Student: The target is a DUF7455 domain-containing protein from Actinomycetes: MPDIATTPPISLPLTASDRCDRCGAAAKVRAVLPNGGELLFCRHHFNEHEARLVEMQATVDQSAGELV

The starting binder is an antibody Fv: VH: EVQLQQSGAELVRAGSSVKMSCKASGYTFTDYNMNWVKQRPGQGLEWIGYIITASGRTKYNEKFKGKTTLTVDKSSSTAYMQLRSLTSEDSAVYFCARSPPLPTDGDLDYWGQGTTLTVSS VL: DISMTQGTSSLSARLGDRVTISCRASQDISNYLNWYQQKPDGTVSLLIYYASKLQSGVPSRFSGSGSGTDYSLTISTLEQEDIATYFCQQGYSLPYTFGGGTKLEIK

Folding the sequences together gives this model.
């Protein structure tokens, strides 16, 4: 994905106050589920769930600073 | 064994607030979301929302935003639901029910026994 | 919101009968359809998830089928303990929504 500009559907950058939904460490990844729910993960817990998130076609967004 | 034990029946006056509890045991509390469901006679079941127990983040049915606040106490493995500005429309049985974080793993797989709320005028 | 319709609010059958309860969604929900049983004492338990998968501990006489917008719960051989109200629920899109319920009674 990536396009040249970040964007579109839900593009709220992650900040230091955003915490992982599994452990409370800083969140690095936002996953928007097809059902409209949202999960925030640290890198560790994202890696743990990545296969299932891909299978269900969740939209994954990374923290600020990612540019293509 | 997974158990969700809810607090006892409540009789409260219109205009007041109430907070009910759902104590979990038999599993790692922070591995599952906690959902709340309302059941009025003749109205079926309505999903109120869930709280992500590890982070405290919530997702509400729009119908219940402003009425409901969901919280957790991780140290006691207990979820709470507060209802405010009570009216007779809030009289119902309220269930807690857990769900896995990802919907592909199923949903609402264990339910509490329900808490009956009666709102008097 | 996705609305869920159970075609029958009440159903009477005899012990040993095969019983089918229907559920229709207002749009395709891609098998994200669950079935719950509420016993007369008010207790609720999950029977079937993802349209056809049997929850652990649920008797094999229960089965689920369907796809798209149309789903069914079947009890192959009705037993006394199956007196309950049965609800379908879609998990495809938040907010989760439930059917109106089908109360099953034994004649």
């Amino acid at each position: 994905m990536p396009d040249i500009a970040t964007t579109p559907p839900i593009s709220l950058p992650l900040t230091a106050s955003d915490r992982c939904d599994r452990c409370g460490a800083a969140a690095k990844v936002r996953a928007v589920l097809p059902n409209g729910g949202e999960l925030l993960f640290c890198r560790h817990h994202f890696n743990e769930h990545e296969a299932r998130l891909v299978e269900m076609q969740a939209t994954v967004d990374q923290s600020a600073g990612e540019l293509v | 064994e997974v158990q969700l034990q809810q607090s006892g029946a409540e009789l409260v006056r219109a205009g007041s607030s109430v907070k009910m509890s759902c104590k979990a045991s038999g599993y790692t509390f922070t591995d599952y979301n906690m959902n709340w469901v309302k059941q009025r006679p003749g109205q079926g079941l309505e999903w109120i929302g869930y709280i992500i127990t590890a982070s405290g983040r919530t997702k509400y049915n729009e119908k219940f935003k402003g009425k409901t606040t969901l919280t957790v106490d991780k140290s006691s493995s207990t979820a709470y639901m507060q209802l405010r500005s009570l009216t007779s429309e809030d009289s119902a049985v309220y269930f807690c029910a857990r769900s896995p974080p990802l919907p592909t793993d199923g949903d609402l797989d264990y339910w509490g026994q329900g808490t009956t709320l009666t709102v008097s005028s | 919101d996705i609305s869920m319709t159970q075609g029958t609010s009440s159903l009477s059958a005899r012990l040993g009968d095969r019983v089918t309860i229907s559920c229709r969604a207002s749009q395709d929900i891609s098998n994200y359809l669950n079935w719950y049983q509420q016993k007369p004492d008010g207790t609720v338990s999950l029977l079937i998830y993802y349209a056809s998968k049997l929850q652990s501990g649920v008797p094999s006489r229960f089965s689920g089928s369907g796809s798209g917008t149309d789903y069914s719960l079947t009890i192959s051989t009705l037993e006394q303990e199956d007196i309950a109200t049965y609800f379908c629920q879609q998990g495809y899109s938040l907010p989760y929504t439930f059917g109106g319920g089908t109360k099953l009674e034994i004649k």

What does the site look like?

Tutor: It has a charged patch at Asp21, Arg22 and Glu38, hydrophobic strand residues Leu33, Leu39 and Phe41, a loop at Asn35, and a helix carrying His49, Arg52, Leu53 and Met56. Target residues take no prefix. H: and L: mark the antibody's heavy and light chains, each numbered sequentially. All structures and binding effects here are computed, not measured.

Initially, CDR-H2 sits against Asp21 and Arg22, CDR-H3 reaches the helix, and CDR-L3 meets Asn35.

Student: Is binding worse or better with H:S55P/H:R57P/H:D105N?

Tutor: Predicted to be worse. H:Ser55 hydrogen-bonds to Asp21, H:Arg57 forms salt bridges with Asp21 and Glu38, and H:Asp105 pairs with Arg52. Removing those partners probably hurts, but the mutant cannot be placed reliably, so its contacts are unknown.

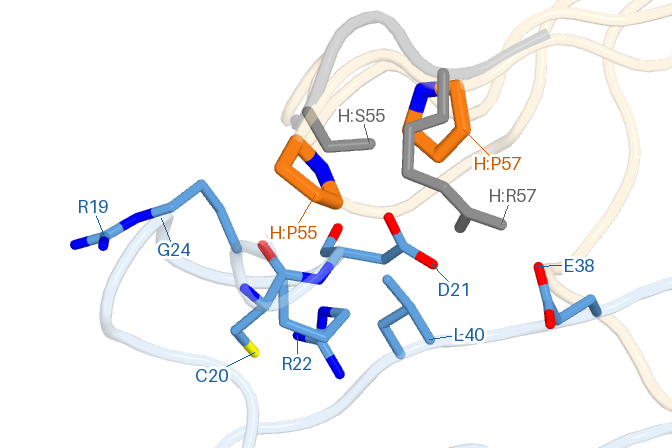
H:R57P and H:S55P overlaid on the earlier pose near Asp21, Glu38 and Leu40, with old side chains gray, new ones orange and target residues blue. Dashes in these pictures mark polar contacts in a single prediction; the discussion ignores those that don't recur across predictions.

Student: What does H:A54F/H:P101D/H:P103L do to affinity?

Tutor: It raises predicted affinity, making this the current lead. H:Phe54 covers Asp21, Arg22 and Cys23, where alanine meets only Arg22. H:Asp101 replaces a marginal proline contact with a salt bridge to Arg52, while H:Thr104 and H:Asp105 lose their bonds to that arginine. H:Leu103 lies against His49, Arg52 and Leu53 instead of Leu33 and Met56, and H:Leu102 moves onto Arg22, Leu39 and Phe41. Broader hydrophobic packing may help, though no substitution is isolated.

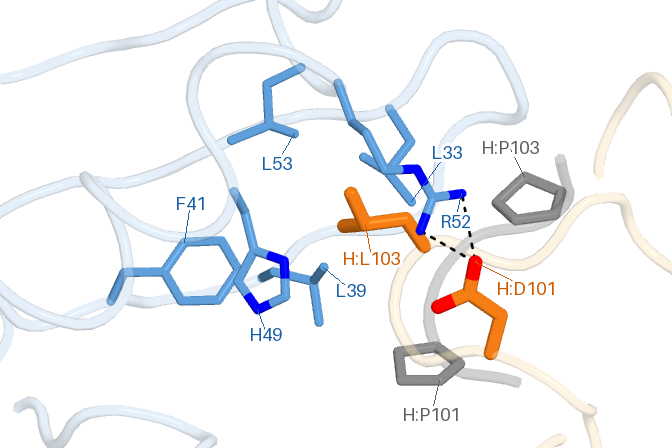
H:P103L and H:P101D near His49, Arg52 and Leu53, with the old binder overlaid on the new pose.

Student: Tell me if H:T104E compromises binding.

Tutor: It doesn't; it strengthens modelled binding and is kept. Threonine only grazes Asn35, and glutamate only grazes Arg52, so the benefit may be indirect. H:Tyr50 gains a hydrogen bond to the Glu38 backbone, H:Leu102 trades Arg22 for Leu33, and H:Asp101 switches from Arg52 to Arg22, replacing H:Asp31 there.

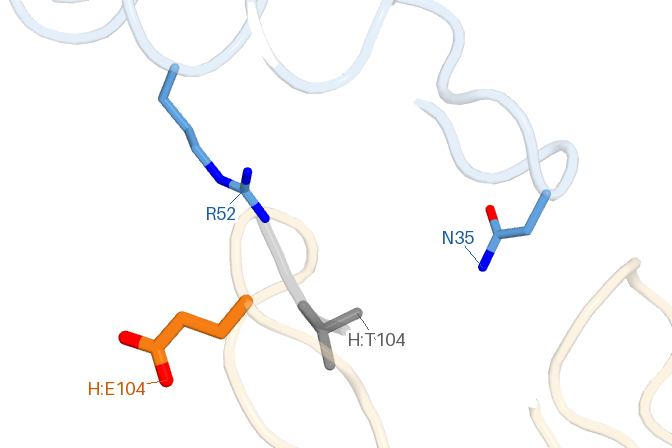
H:T104E with Asn35 and Arg52.

Student: Is H:L102P/L:G91D/L:L94F worth pursuing?

Tutor: No, it is predicted to bind far worse. H:Pro102 keeps Leu39 but loses Leu33, and the H:Tyr50 hydrogen bond disappears. L:Asp91 stays at the edge of Asn35, like the glycine, while L:Phe94 keeps leucine's Asn35 contacts and adds Gly37. This mutant alone cannot assign the blame.

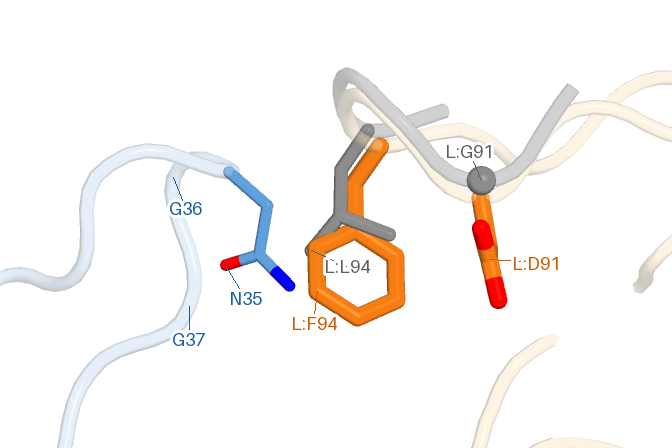
L:L94F and L:G91D beside Asn35, Gly36 and Gly37.

Student: Were the binder to carry L:Y96F, how would it fare?

Tutor: Far worse than the current lead, by prediction. L:Tyr96 only brushes Asn35, and phenylalanine makes no lasting contact. Yet removing the hydroxyl also costs the H:Tyr50 bond and the packing of L:Leu94 against Asn35. The tyrosine may help position its neighbours.

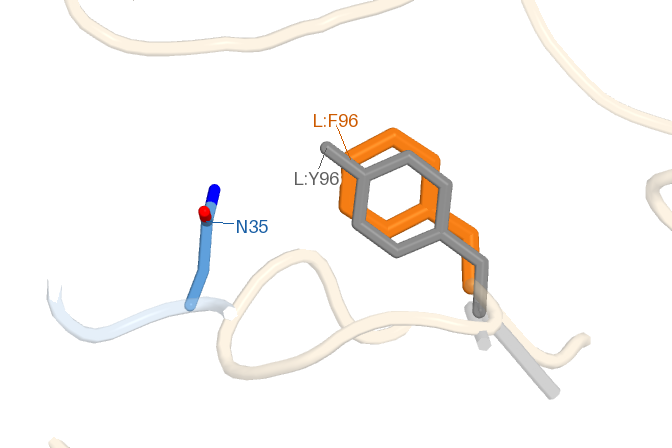
L:Y96F near Asn35.

Student: How's binding affected by H:F54H/H:L102F/H:D105G?

Tutor: Very negatively, in the model. H:His54 gives up Asp21, and H:Gly105 loses a faint Arg52 contact. H:Phe102 leaves Leu33 and lies against Arg22, Leu39, Phe41 and His49. H:Glu104 gains a salt bridge to Arg52, but the H:Tyr50 bond and a backbone hydrogen bond from H:Leu103 to Arg52 both go, apparently a poor trade.

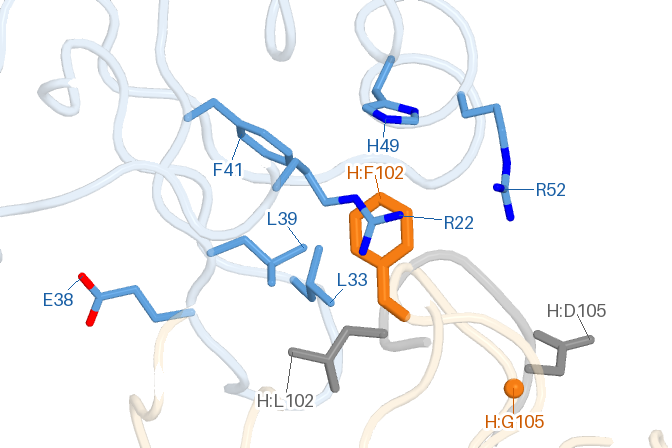
H:L102F and H:D105G among Leu33, Leu39, Phe41 and Arg52.

Student: Is binding worse or better with H:L102P alone?

Tutor: Predicted to be much worse. Proline still touches Leu33 and Leu39, but H:Tyr50 loses its bond to Glu38. The ring may constrain CDR-H3 unfavorably. This substitution could by itself explain the earlier triple containing it.

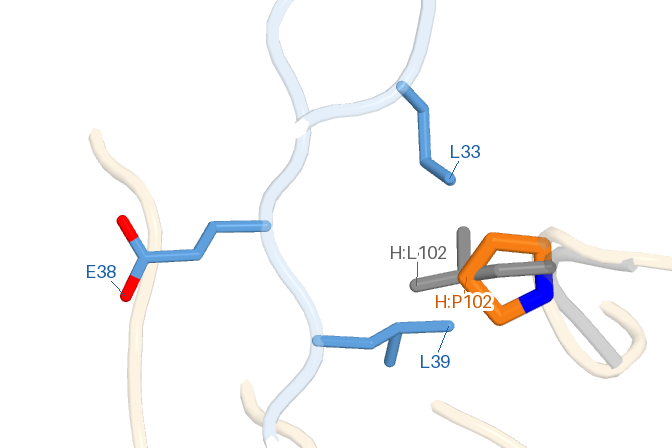
H:L102P beside Leu33, Glu38 and Leu39.

Student: What does H:S55N/H:L102F/L:Y96T do to affinity?

Tutor: It sharply reduces computed affinity. It alters the serine bonded to Asp21, the leucine on Leu33 and Leu39, and the tyrosine near Asn35. No dependable arrangement of the complex emerges, so the cause stays open.

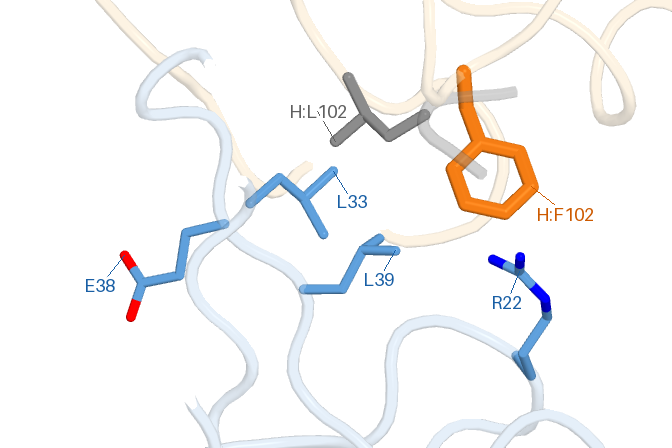
H:L102F overlaid on the earlier pose near Arg22, Leu33 and Leu39.

Student: Tell me if L:S93D compromises binding.

Tutor: Yes, predicted binding weakens. Serine skims Asn35, and aspartate skims Pro34 and Asn35, so the contacts don't explain it. A charge without a partner may be costly there.

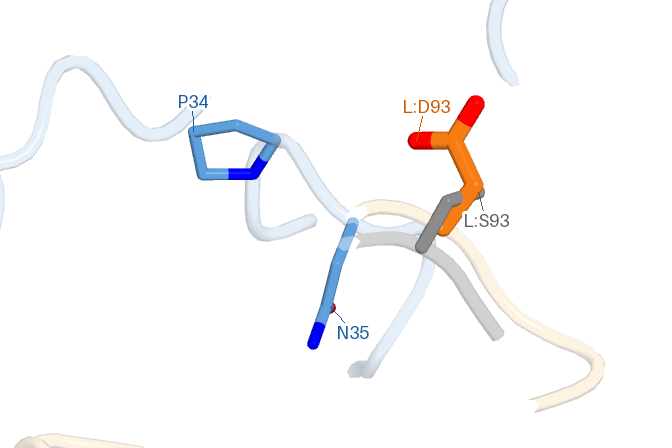
L:S93D beside Pro34 and Asn35.

Student: Is H:Y50I worth pursuing?

Tutor: No, it is expected to bind far worse. Isoleucine has neither tyrosine's reach nor its hydroxyl, and the bond to the Glu38 backbone vanishes. H:Leu102 loses its Leu33 packing and L:Leu94 its Asn35 packing, although other contacts form with both sites. This single substitution supports the idea that the hydrogen bond matters.

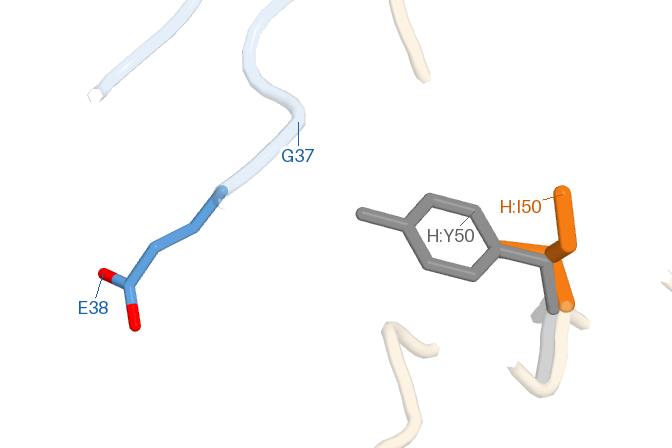
H:Y50I near Gly37 and Glu38.

Student: How would a binder carrying H:Y50T/H:F54W/H:L102Y fare?

Tutor: Far worse than the current lead, as modelled. H:Trp54 keeps phenylalanine's packing and adds a hydrogen bond to the Cys23 backbone. H:Tyr102 bonds to the Asp21 backbone but leaves Leu33. H:Thr50 loses Glu38, and H:Asp101 swings from Arg22 to Arg52. The new bonds apparently cannot replace the old arrangement.

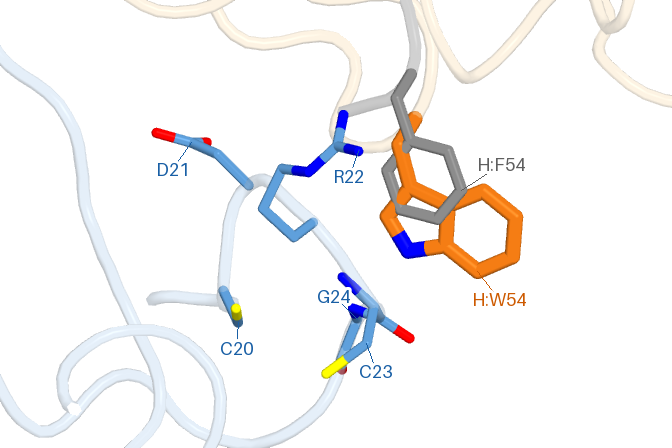
H:F54W against Asp21, Arg22 and Cys23.

Student: How's binding affected by H:I52L/H:F54N/H:D105L?

Tutor: The predicted effect is strongly negative. H:Leu52 adds Leu39 to its Asp21 contact, H:Asn54 trades Cys23 packing for bonds to the Asp21 and Arg22 backbones, and H:Leu105 leaves the fringe of Arg52 for Leu33. Meanwhile H:Tyr50 loses Glu38, H:Asp101 loses Arg22 and H:Leu102 loses Leu33, which may outweigh those gains.

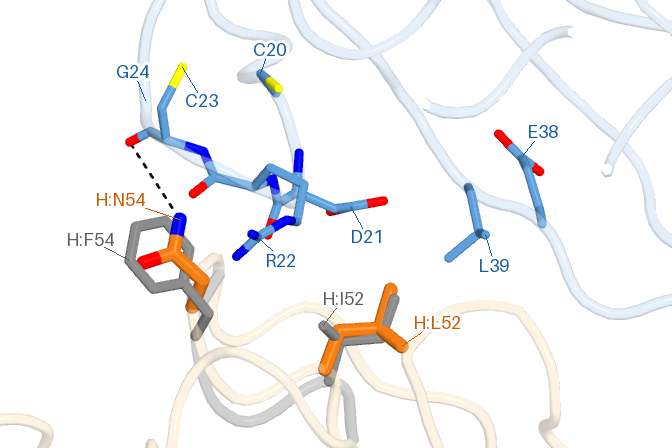
H:F54N and H:I52L near Asp21, Arg22 and Leu39.

Student: Is binding worse or better with H:F54I/H:D101A/H:L103I?

Tutor: Computed to be far worse. Alanine cannot keep the Arg22 salt bridge, and beta-branched isoleucines may fit poorly where H:Phe54 covers the Asp21 loop and H:Leu103 meets Leu39, His49 and Leu53. The mutant's placement is too uncertain to check this.

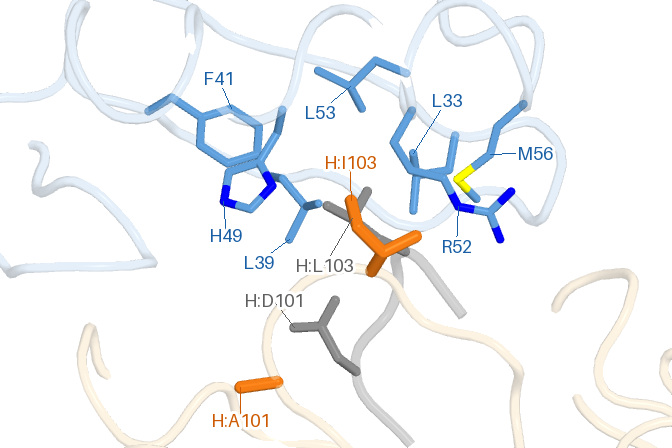
H:L103I and H:D101A overlaid on the earlier pose near Leu39, His49, Arg52 and Leu53.

Student: What does H:I52L/L:S93L/L:L94F do to affinity?

Tutor: It raises predicted affinity, and all three enter the current lead. L:Leu93 rests against Asn35, which serine hardly reaches. L:Phe94 keeps the backbone-to-backbone hydrogen bond with Asn35 and extends its packing to Gly37, where the lack of a side chain may suit a flat ring. H:Leu52 contacts Asp21 just as isoleucine does. The contacts point toward CDR-L3, but the contributions aren't separated.

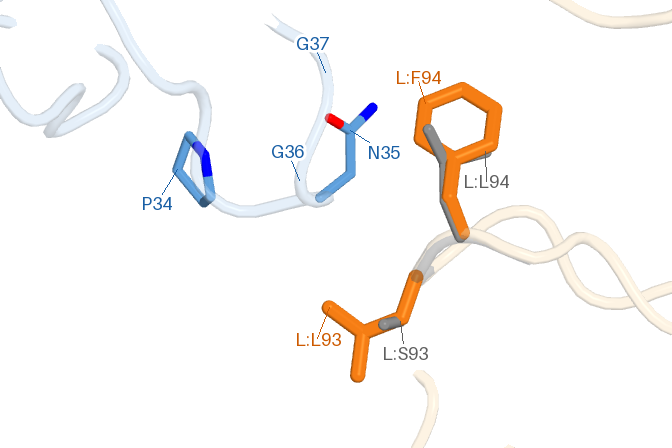
L:L94F and L:S93L along Pro34 to Gly37, with the old binder overlaid on the new pose.

Student: Tell me if H:L52I/H:F54L/H:L102F compromises binding.

Tutor: Yes, severely, by prediction. H:Ile52 and H:Leu54 keep the same partners. H:Phe102 abandons Leu33 and Gly37 for Arg22, Phe41 and His49, retaining Leu39, and H:Asp101 turns from Arg22 to Arg52. An aromatic ring may again be pulling CDR-H3 out of place, though it never appears without other substitutions.

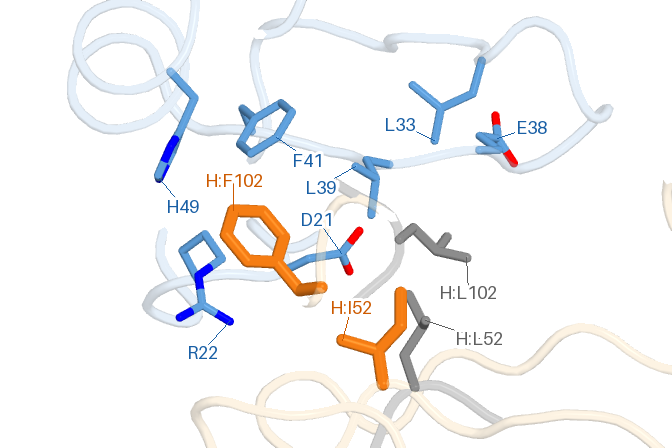
H:L102F and H:L52I among Asp21, Arg22, Leu33, Leu39 and Phe41.

Student: Is H:F54M/H:R57S/L:F94Y worth pursuing?

Tutor: No, modelled binding is far worse. H:Arg57 forms salt bridges with Asp21 and Glu38, bonds to the Glu38 backbone and lies against Leu40, whereas serine merely grazes Leu40. H:Met54 keeps the same partners, L:Tyr94 adds Gly36, and H:Leu102 loses Leu33. Losing the arginine is the likeliest cause, though unproven.

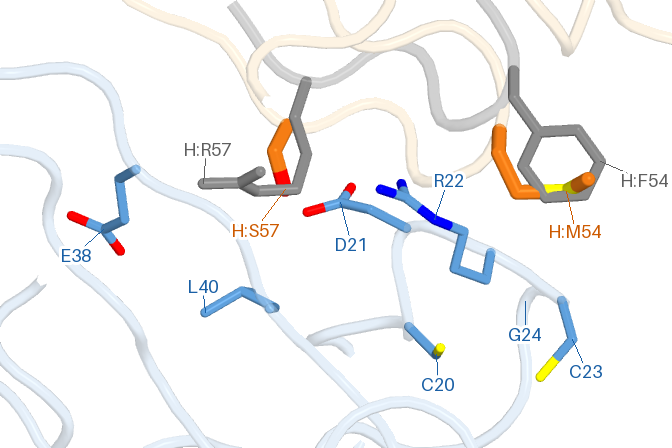
H:F54M and H:R57S near Asp21, Arg22, Glu38 and Leu40.

Student: Which design is best overall?

Tutor: The one carrying H:I52L/H:A54F/H:P101D/H:P103L/H:T104E/L:S93L/L:L94F. It is predicted to bind far better than the start, with a confidently modelled interface. Its sequence is: VH: EVQLQQSGAELVRAGSSVKMSCKASGYTFTDYNMNWVKQRPGQGLEWIGYILTFSGRTKYNEKFKGKTTLTVDKSSSTAYMQLRSLTSEDSAVYFCARSPDLLEDGDLDYWGQGTTLTVSS VL: DISMTQGTSSLSARLGDRVTISCRASQDISNYLNWYQQKPDGTVSLLIYYASKLQSGVPSRFSGSGSGTDYSLTISTLEQEDIATYFCQQGYLFPYTFGGGTKLEIK

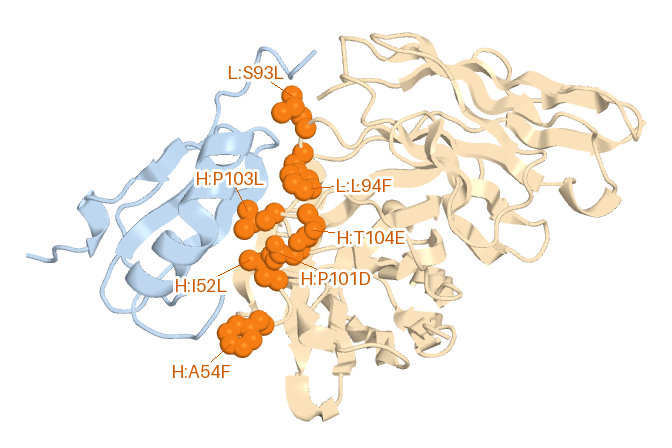
The final complex, with the target pale blue, the binder pale orange and side chains that differ from the start as orange spheres.

Student: So what does this target want from a binder?

Tutor: At the charged patch, the predictions favor complementary partners: H:Arg57 for Asp21 and Glu38, H:Ser55 for Asp21, and H:Asp101 for Arg22, with H:Leu52 and H:Phe54 packed alongside. Along the exposed backbone, they favor hydrogen bonds from H:Tyr50 to Glu38, H:Lys59 to Gly36 and L:Phe94 to Asn35. They favor aliphatic H:Leu102 and H:Leu103 over Leu33 and Leu39, and hydrophobic L:Leu93 and L:Phe94 around Asn35. H:Glu104 and L:Tyr96 are preferred despite little direct contact.

They disfavor proline in place of H:Leu102, aspartate at L:93, and giving up H:Tyr50 or the L:Tyr96 hydroxyl. Less certainly, because the evidence comes from combined substitutions, they disfavor aromatics at H:102 and replacing H:Phe54 or H:Arg57.